The target is a MarR-type helix-turn-helix domain protein from Flavobacteriales, a member of a family known for regulating transcription. Its binding site is largely helical, running from a hydrophobic patch near the N-terminus to a polar, positively charged surface.

Target sequence: MNVEEIIRTTKKIPLETRTIIHMQLVNNKIMEAISNALKPYGVSLQQFNVLRILRGQKGQPANLSTLNERMVTKMSNTTRLVDKLLNKGYVNRCVCESNRRKVEIGITDQGMKALIKMDNAVSSAEKNVVSNLTQKELRILNQLLDKF

Starting minibinder, 94 residues: SQRERNLEEFRLLLYIVNNNPLVIEDYALDGDKEFFKKQRKQVEKFEKDAKNKLARKLAKRYSDYLKDNGKDDPFRFLSELQKEAYRYLIDLSQ

Here is the predicted structure of the unmutated complex.
């Protein structure tokens, strides 16, 4: 991916600015690939992330504040995302007895089975996105990204 | 200066375009017309206020996309709009 070709400029771009633009363009490609992999399941990328967070709870419910803290996008309406997953049967919800304003969210068996299939589709898409890089190159890239 | 005003308009356009495609995808999946109507009004306001002709053109493409309630893939569409906005920002900053 060449930045100057993609944005169609003949100007020289300062190296720091070029690096930031390049990373944003790569991120757009990644997001598109993952979103396309999820389309057959009728699940948005944010809904997928909720399911993965809940699976990471190892069968224990999470409250809405825990989900909000772990979401990638801080502007997400996590209550709305949970409601959509509830309607699909992928999560369940109960009210905490000690605080009726606390909602506890868990992944269902149906949600876990769907997540396994979605994980496989997403893993394939991720592998395709980085397929032009060797394992050595991926290690070097991660070392450089760690400096951010 | 006129150059500085143009740069600020494209920076603001990039901010609007970088309005989270994750959120747009989620609301498009639900068919939430009120979300798209609200977002469209914000983009139309920028389009109306912008002095730069190319910034207005890009804003018009975005507001037209929002009229279709995000029918096309938001990651692809917003990426294309972002590429054009970066081009003009870089060209104007020289």
């Amino acid at each position: 991916m060449n930045v100057e070709e993609i944005i169609r400029t003949t100007k020289k771009i300062p190296l720091e600015t070029r690096t930031i633009i390049h990373m944003q363009l790569v991120n757009n490609k990644i997001m598109e690939a993952i979103s396309n992999a999820l389309k057959p399941y009728g699940v948005s990328l944010q809904q997928f992330n909720v399911l993965r967070i809940l699976r990471g709870q190892k069968g224990q419910p999470a409250n809405l504040s825990t989900l909000n803290e772990r979401m990638v996008t801080k502007m997400s309406n996590t209550t709305r995302l949970v409601d959509k997953l509830l309607n699909k049967g992928y999560v369940n919800r109960c009210v905490c007895e000690s605080n009726r304003r606390k909602v506890e969210i868990g992944i269902t068996d149906q949600g876990m089975k769907a997540l396994i299939k979605m994980d496989n589709a997403v893993s394939s898409a991720e592998k395709n996105v980085v397929s032009n890089l060797t394992q050595k190159e991926l290690r070097i890239l991660n070392q450089l990204l760690d400096k951010f | 200066s006129q150059r500085e005003r143009n740069l600020e308009e494209f920076r603001l356009l990039l901010y609007i375009v970088n309005n989270n495609p994750l959120v747009i995808e989620d609301y498009a999946l639900d068919g939430d017309k009120e979300f798209f109507k609200k977002q469209r009004k914000q983009v139309e306001k920028f389009e109306k206020d912008a002095k730069n002709k190319l910034a207005r053109k890009l804003a018009k493409r975005y507001s037209d996309y929002l009229k279709d309630n995000g029918k096309d893939d938001p990651f692809r569409f917003l990426s294309e709009l972002q590429k054009e906005a970066y081009r003009y920002l870089i060209d104007l900053s020289q």

Initially, binder helix 5 lies along target I7, I21 and N28, while helix 2 faces target S44, Q47 and R80. Each step mutates the reference, the best design so far. All structures and binding outcomes here come from computation, and none has been measured.

## Step 1: positions 25, 26 and 87

Together, E25D, D26L and R87E are expected to weaken the complex greatly. No reliable pose emerges, so only the old contacts offer clues. Binder D26 hydrogen-bonds to target S44 and Q47 and forms a salt bridge with R80, none of which leucine can do. The shortened side chain at 25 and the charge reversal at 87, beside target I7 and R8, may also contribute.

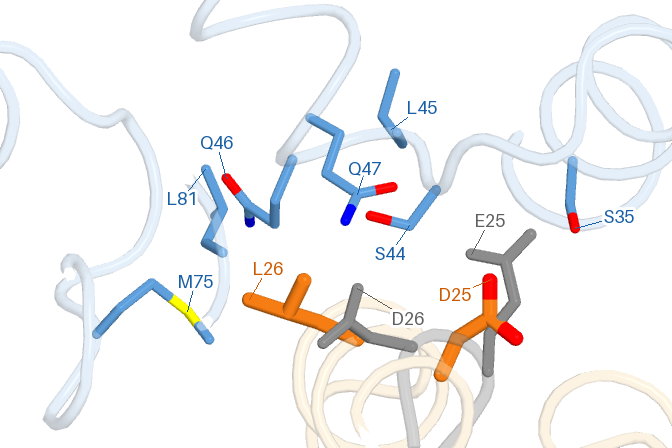
D26L and E25D near target S35, S44 and Q47, with old side chains gray, new ones orange and target residues blue. Each close-up shows one of several predicted models, with close polar atoms joined by dashes; the description keeps to bonds found in a majority of the models.

## Step 2: positions 25 and 73

With E25Q and D73W, the binder is predicted to bind more loosely. Q25 lacks the glutamate's hydrogen bond to target S35, and W73 rests against target K39 where aspartate formed a salt bridge. Binder D26 also exchanges its bonds to target Q47 and R80 for one to Q46, so the cost may extend beyond the mutated positions.

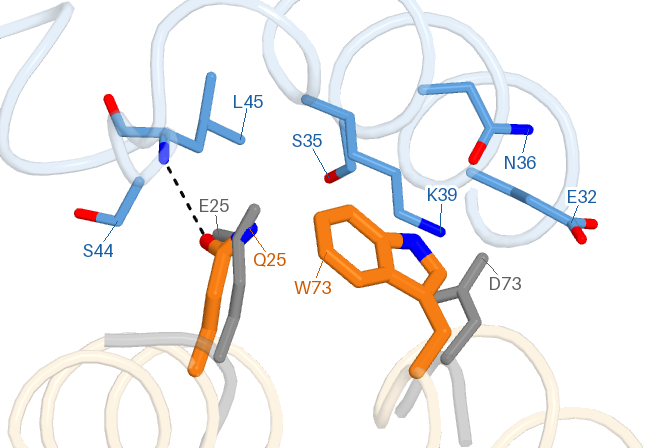
E25Q and D73W with target S35, K39 and S44.

## Step 3: positions 25, 27 and 86

For E25Y, Y27W and Y86N, the prediction is sharply reduced binding. The variant cannot be placed with confidence. Asparagine is probably too small and polar to replace binder Y86 against target I7 and I21, but the bulkier rings introduced near target S44 and R80 could equally be responsible.

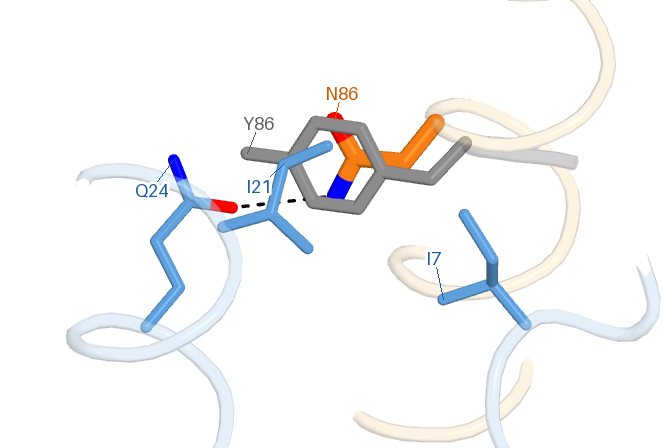
Y86N beside target I7, I21 and Q24.

## Step 4: positions 23, 73 and 82

When V23I, D73Y and Q82M enter the reference, computed binding declines. Binder I23 gains packing on target M75, but Y73 gives up the salt bridge to target K39, and M82 loses the hydrogen bond to target N28. The added packing apparently does not repay these polar losses.

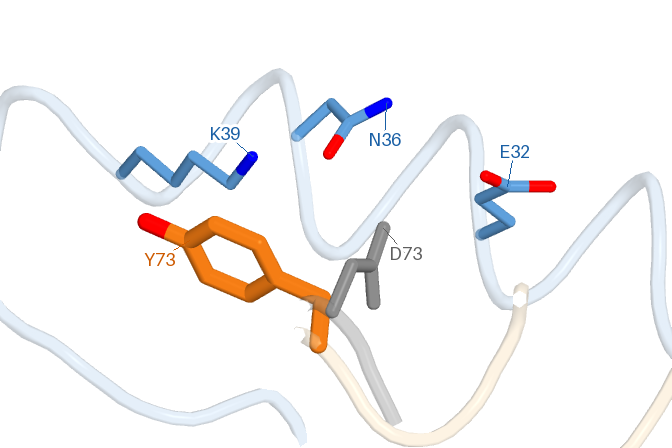
D73Y with target E32, N36 and K39.

## Step 5: positions 25, 75 and 94

E25D, F75L and Q94N are expected to strengthen the complex. The shorter D25 only grazes target S35, S44 and L45. L75 keeps the packing on target M31 and E32 but leaves S35, and N94 preserves the contacts with target K11 and K12.

Elsewhere, binder P21 settles on target M31, D26 packs against target S44, and D73 no longer sits close to the like-charged target E32. Smaller side chains may let the helices seat better, although no single mutation can be credited. All three are carried forward in the new reference.

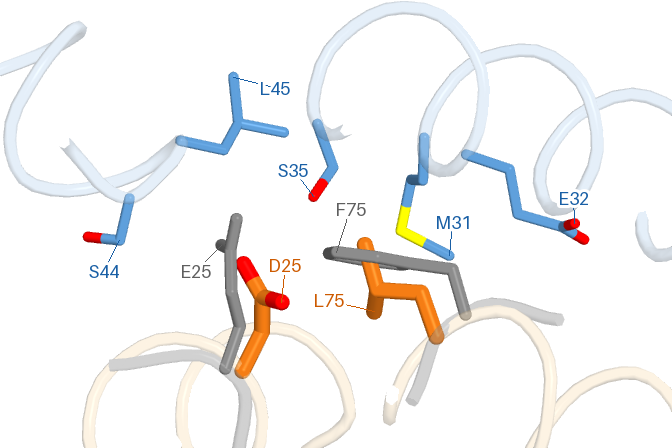
F75L and E25D near target M31, E32, S35 and S44.

## Step 6: positions 25 and 27

The binder carrying D25S and Y27E is modelled as binding far more loosely. E27 still lies against target R80, but without a salt bridge. Helix 2 appears to slide: binder P21 and L22 leave target M31, L22 also leaves L45, and P21 and S25 now approach target M75. Lost hydrophobic anchoring is a plausible cause.

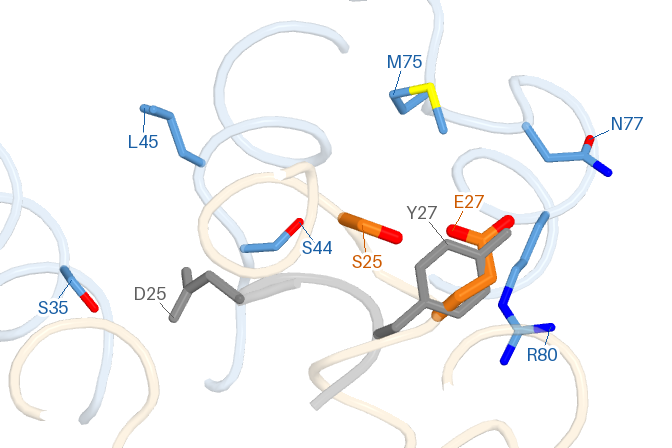
Y27E and D25S with target S35, S44, M75 and R80.

## Step 7: positions 23 and 86

V23F with Y86L has essentially no predicted effect on binding. F23 gains packing on target M75 and N77, while L86 retains target I7 and I21 but loses Q24, and binder P21 leaves target M31. Leucine seems able to serve the hydrophobic patch, though gains and losses may be cancelling. The reference stands.

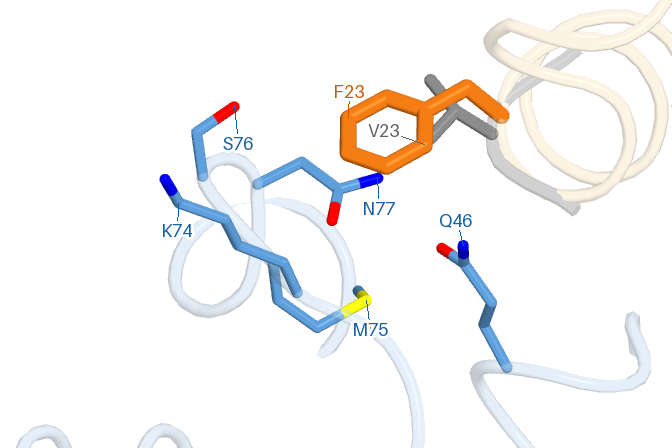
V23F beside target Q46, M75 and N77.

## Step 8: positions 21, 27 and 83

On introducing P21V, Y27L and K83F, computed binding falls steeply. V21 still meets target M31, and F83 adds target I7 to the lysine's contacts with I6 and L25. However, L27 scarcely reaches target R80, and binder S79 loses hold of target N28. The ring at 83 may displace helix 5, and leucine may be a poor substitute for tyrosine against arginine.

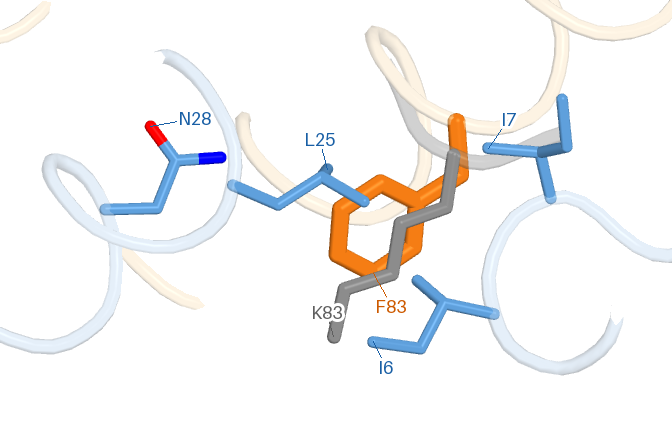
K83F among target I6, I7, L25 and N28.

## Step 9: positions 22, 26 and 29

L22S, D26K and L29N are expected to destabilize the complex severely. No dependable pose is obtained. In the reference, binder L22 covers target M31, L45 and Q46, and L29 covers G42 and V43. Small polar residues would probably sacrifice this packing, while K26 would bring a positive charge toward target R80.

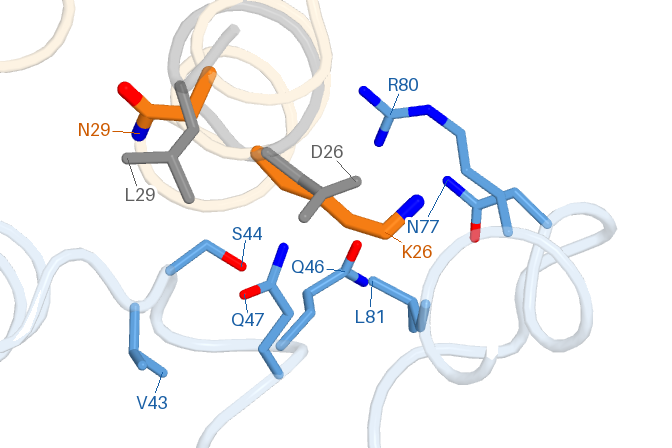
D26K and L29N, laid onto the reference pose, near target V43, S44, Q47 and R80.

## Step 10: positions 73, 79 and 83

With D73M, S79E and K83E, the binder is predicted to hold the target much more loosely. M73 loses the salt bridge to target K39 and finds no stable partner. E79 gives up the serine's hydrogen bonds to target N28 and E32 and places its charge near E32, which is probably repulsive. E83 trades target L25 for I7.

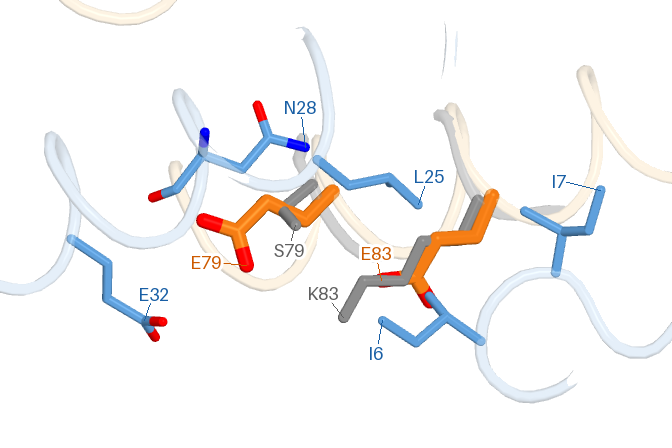
K83E and S79E with target I6, L25, N28 and E32.

## Step 11: positions 83, 84 and 94

For K83L, E84Q and N94H, the prediction is reduced binding. L83 and H94 keep their predecessors' partners, and position 84 stays clear of the target. Binder Y86 gains a hydrogen bond to target Q24 but leaves I7, and P21 leaves target M31. These indirect losses may matter, but the mutated residues' own contacts do not explain the result.

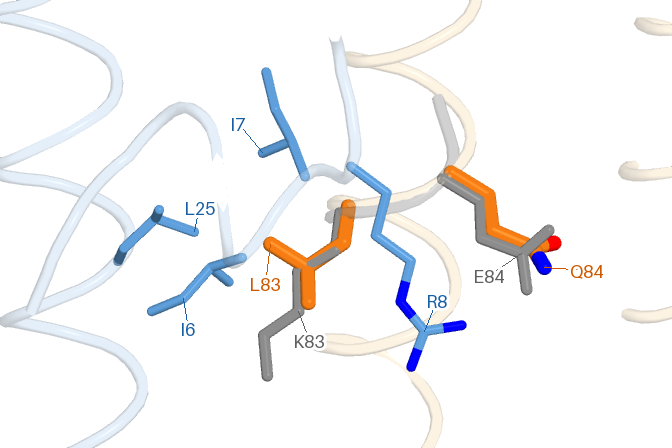
K83L and E84Q near target I6, I7, R8 and L25.

## Step 12: positions 22, 25 and 27

When L22P, D25A and Y27D are introduced, modelled binding drops sharply. The model finds no trustworthy arrangement. Proline could distort helix 2 while removing the leucine's packing on target M31 and L45. Alanine removes the acid near target S35, and aspartate removes the ring against target R80. Their separate costs remain unknown.

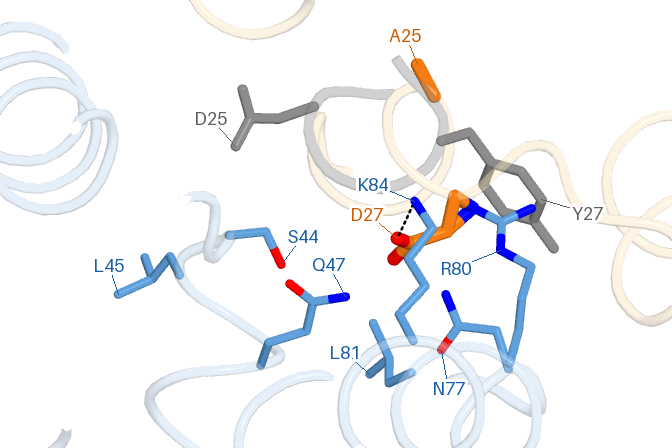
Y27D and D25A near target S44, L45 and R80.

## Step 13: positions 76 and 83

R76K and K83R are expected to leave the complex about as stable as before. Position 76 makes only glancing contact with target E32 either way, and R83 keeps target I6 while losing L25. Both mutations preserve a long, positive side chain, which may explain the tolerance. Neither is retained.

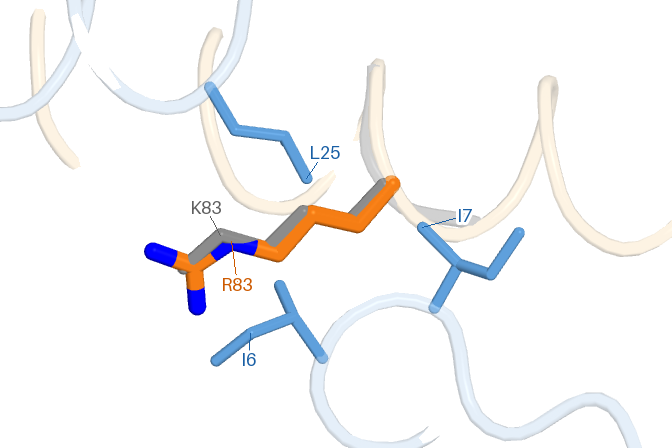
K83R beside target I6, I7 and L25.

## Step 14: positions 23 and 26

The variant with V23Q and D26S is predicted to bind less tightly. Q23 packs on target M75. S26 manages a hydrogen bond to target R80, but the aspartate's salt bridge and its bonds to target S44 and Q47 disappear. A lone hydroxyl seems unable to serve as many partners as a carboxylate.

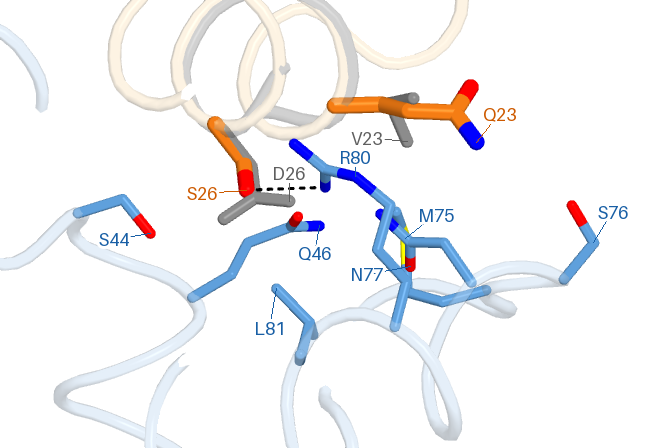
D26S and V23Q with target S44, Q46, M75 and R80.

## Step 15: positions 26 and 94

For D26T and N94K, the computed outcome is a large loss of binding. T26 keeps the hydrogen bond to target S44 but merely packs on Q47 and M75. Binder D30 picks up a bond to target Q47, yet neither 26 nor 30 now forms a salt bridge with target R80. K94 loses the hydrogen bond to the backbone of target K12 and only brushes K11, perhaps through charge repulsion.

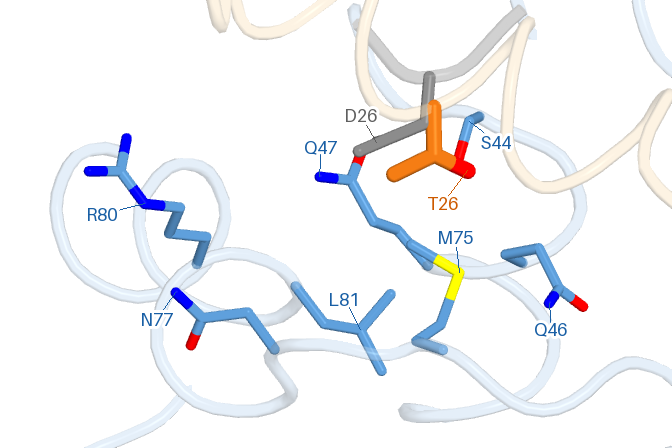
D26T near target S44, Q47, M75 and R80.

## Step 16: positions 23 and 35

When V23D and F35Q are introduced, predicted binding improves. D23 hydrogen-bonds to target Q46, which valine hardly reached. On helix 3, Q35 packs against target R80, where phenylalanine had no lasting contact. Binder D30 moves its salt bridge from target R80 to K88 and gains a hydrogen bond to Q47. This extended polar network plausibly accounts for the gain, and both mutations are kept.

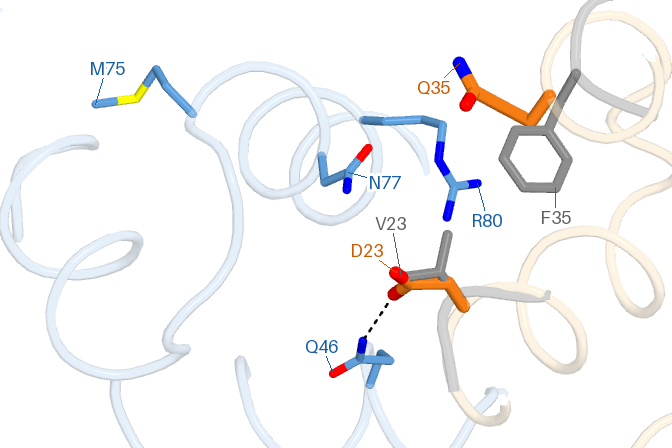
V23D and F35Q with target Q46, N77 and R80.

## What the predictions favor

The best design overall comes from step 16 and carries V23D, E25D, F35Q, F75L and Q94N. It is predicted to bind far better than the start, with a confidently modelled interface.

Final sequence: SQRERNLEEFRLLLYIVNNNPLDIDDYALDGDKEQFKKQRKQVEKFEKDAKNKLARKLAKRYSDYLKDNGKDDPLRFLSELQKEAYRYLIDLSN

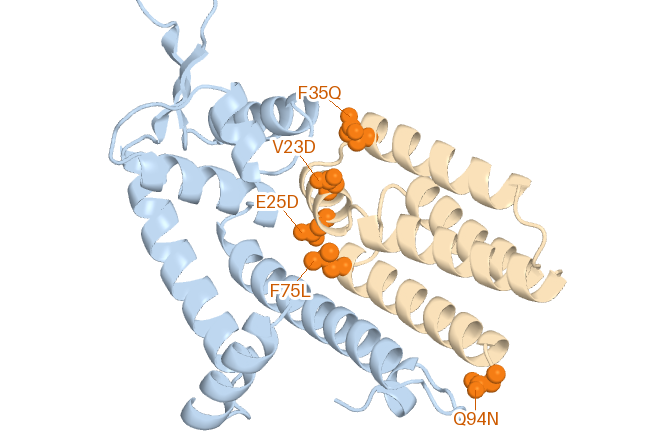
The whole final complex, with the target pale blue, the binder pale orange and side chains that differ from the start as orange spheres.

Because every step combines mutations, preferences at single positions are inferences. On binder helix 2, the predictions favor aspartates at 23, 25, 26 and 30, which in the final model engage target Q46, S35, S44 and Q47, and K84 and K88, respectively. Hydrophobic P21, L22 and L29 cover target M31, L45 and V43, and Q35 on helix 3 meets target R80.

Along helix 5, the favored pattern is hydrophobic L75, Y86 and I90 against target M31, I7 and I21, with polar S79 and Q82 bonding to target N28. Long, positive side chains suit binder 76, by target E32, and 83, by target I6. In the loops, binder D73 pairs with target K39, and a small amide suits 94.

The predictions argue against replacing binder D26, Y27 or D73, since every variant that does so fares worse. They also discourage polar residues or proline at 22, an acid at 79 beside target E32, and trading established polar bonds for hydrophobic bulk.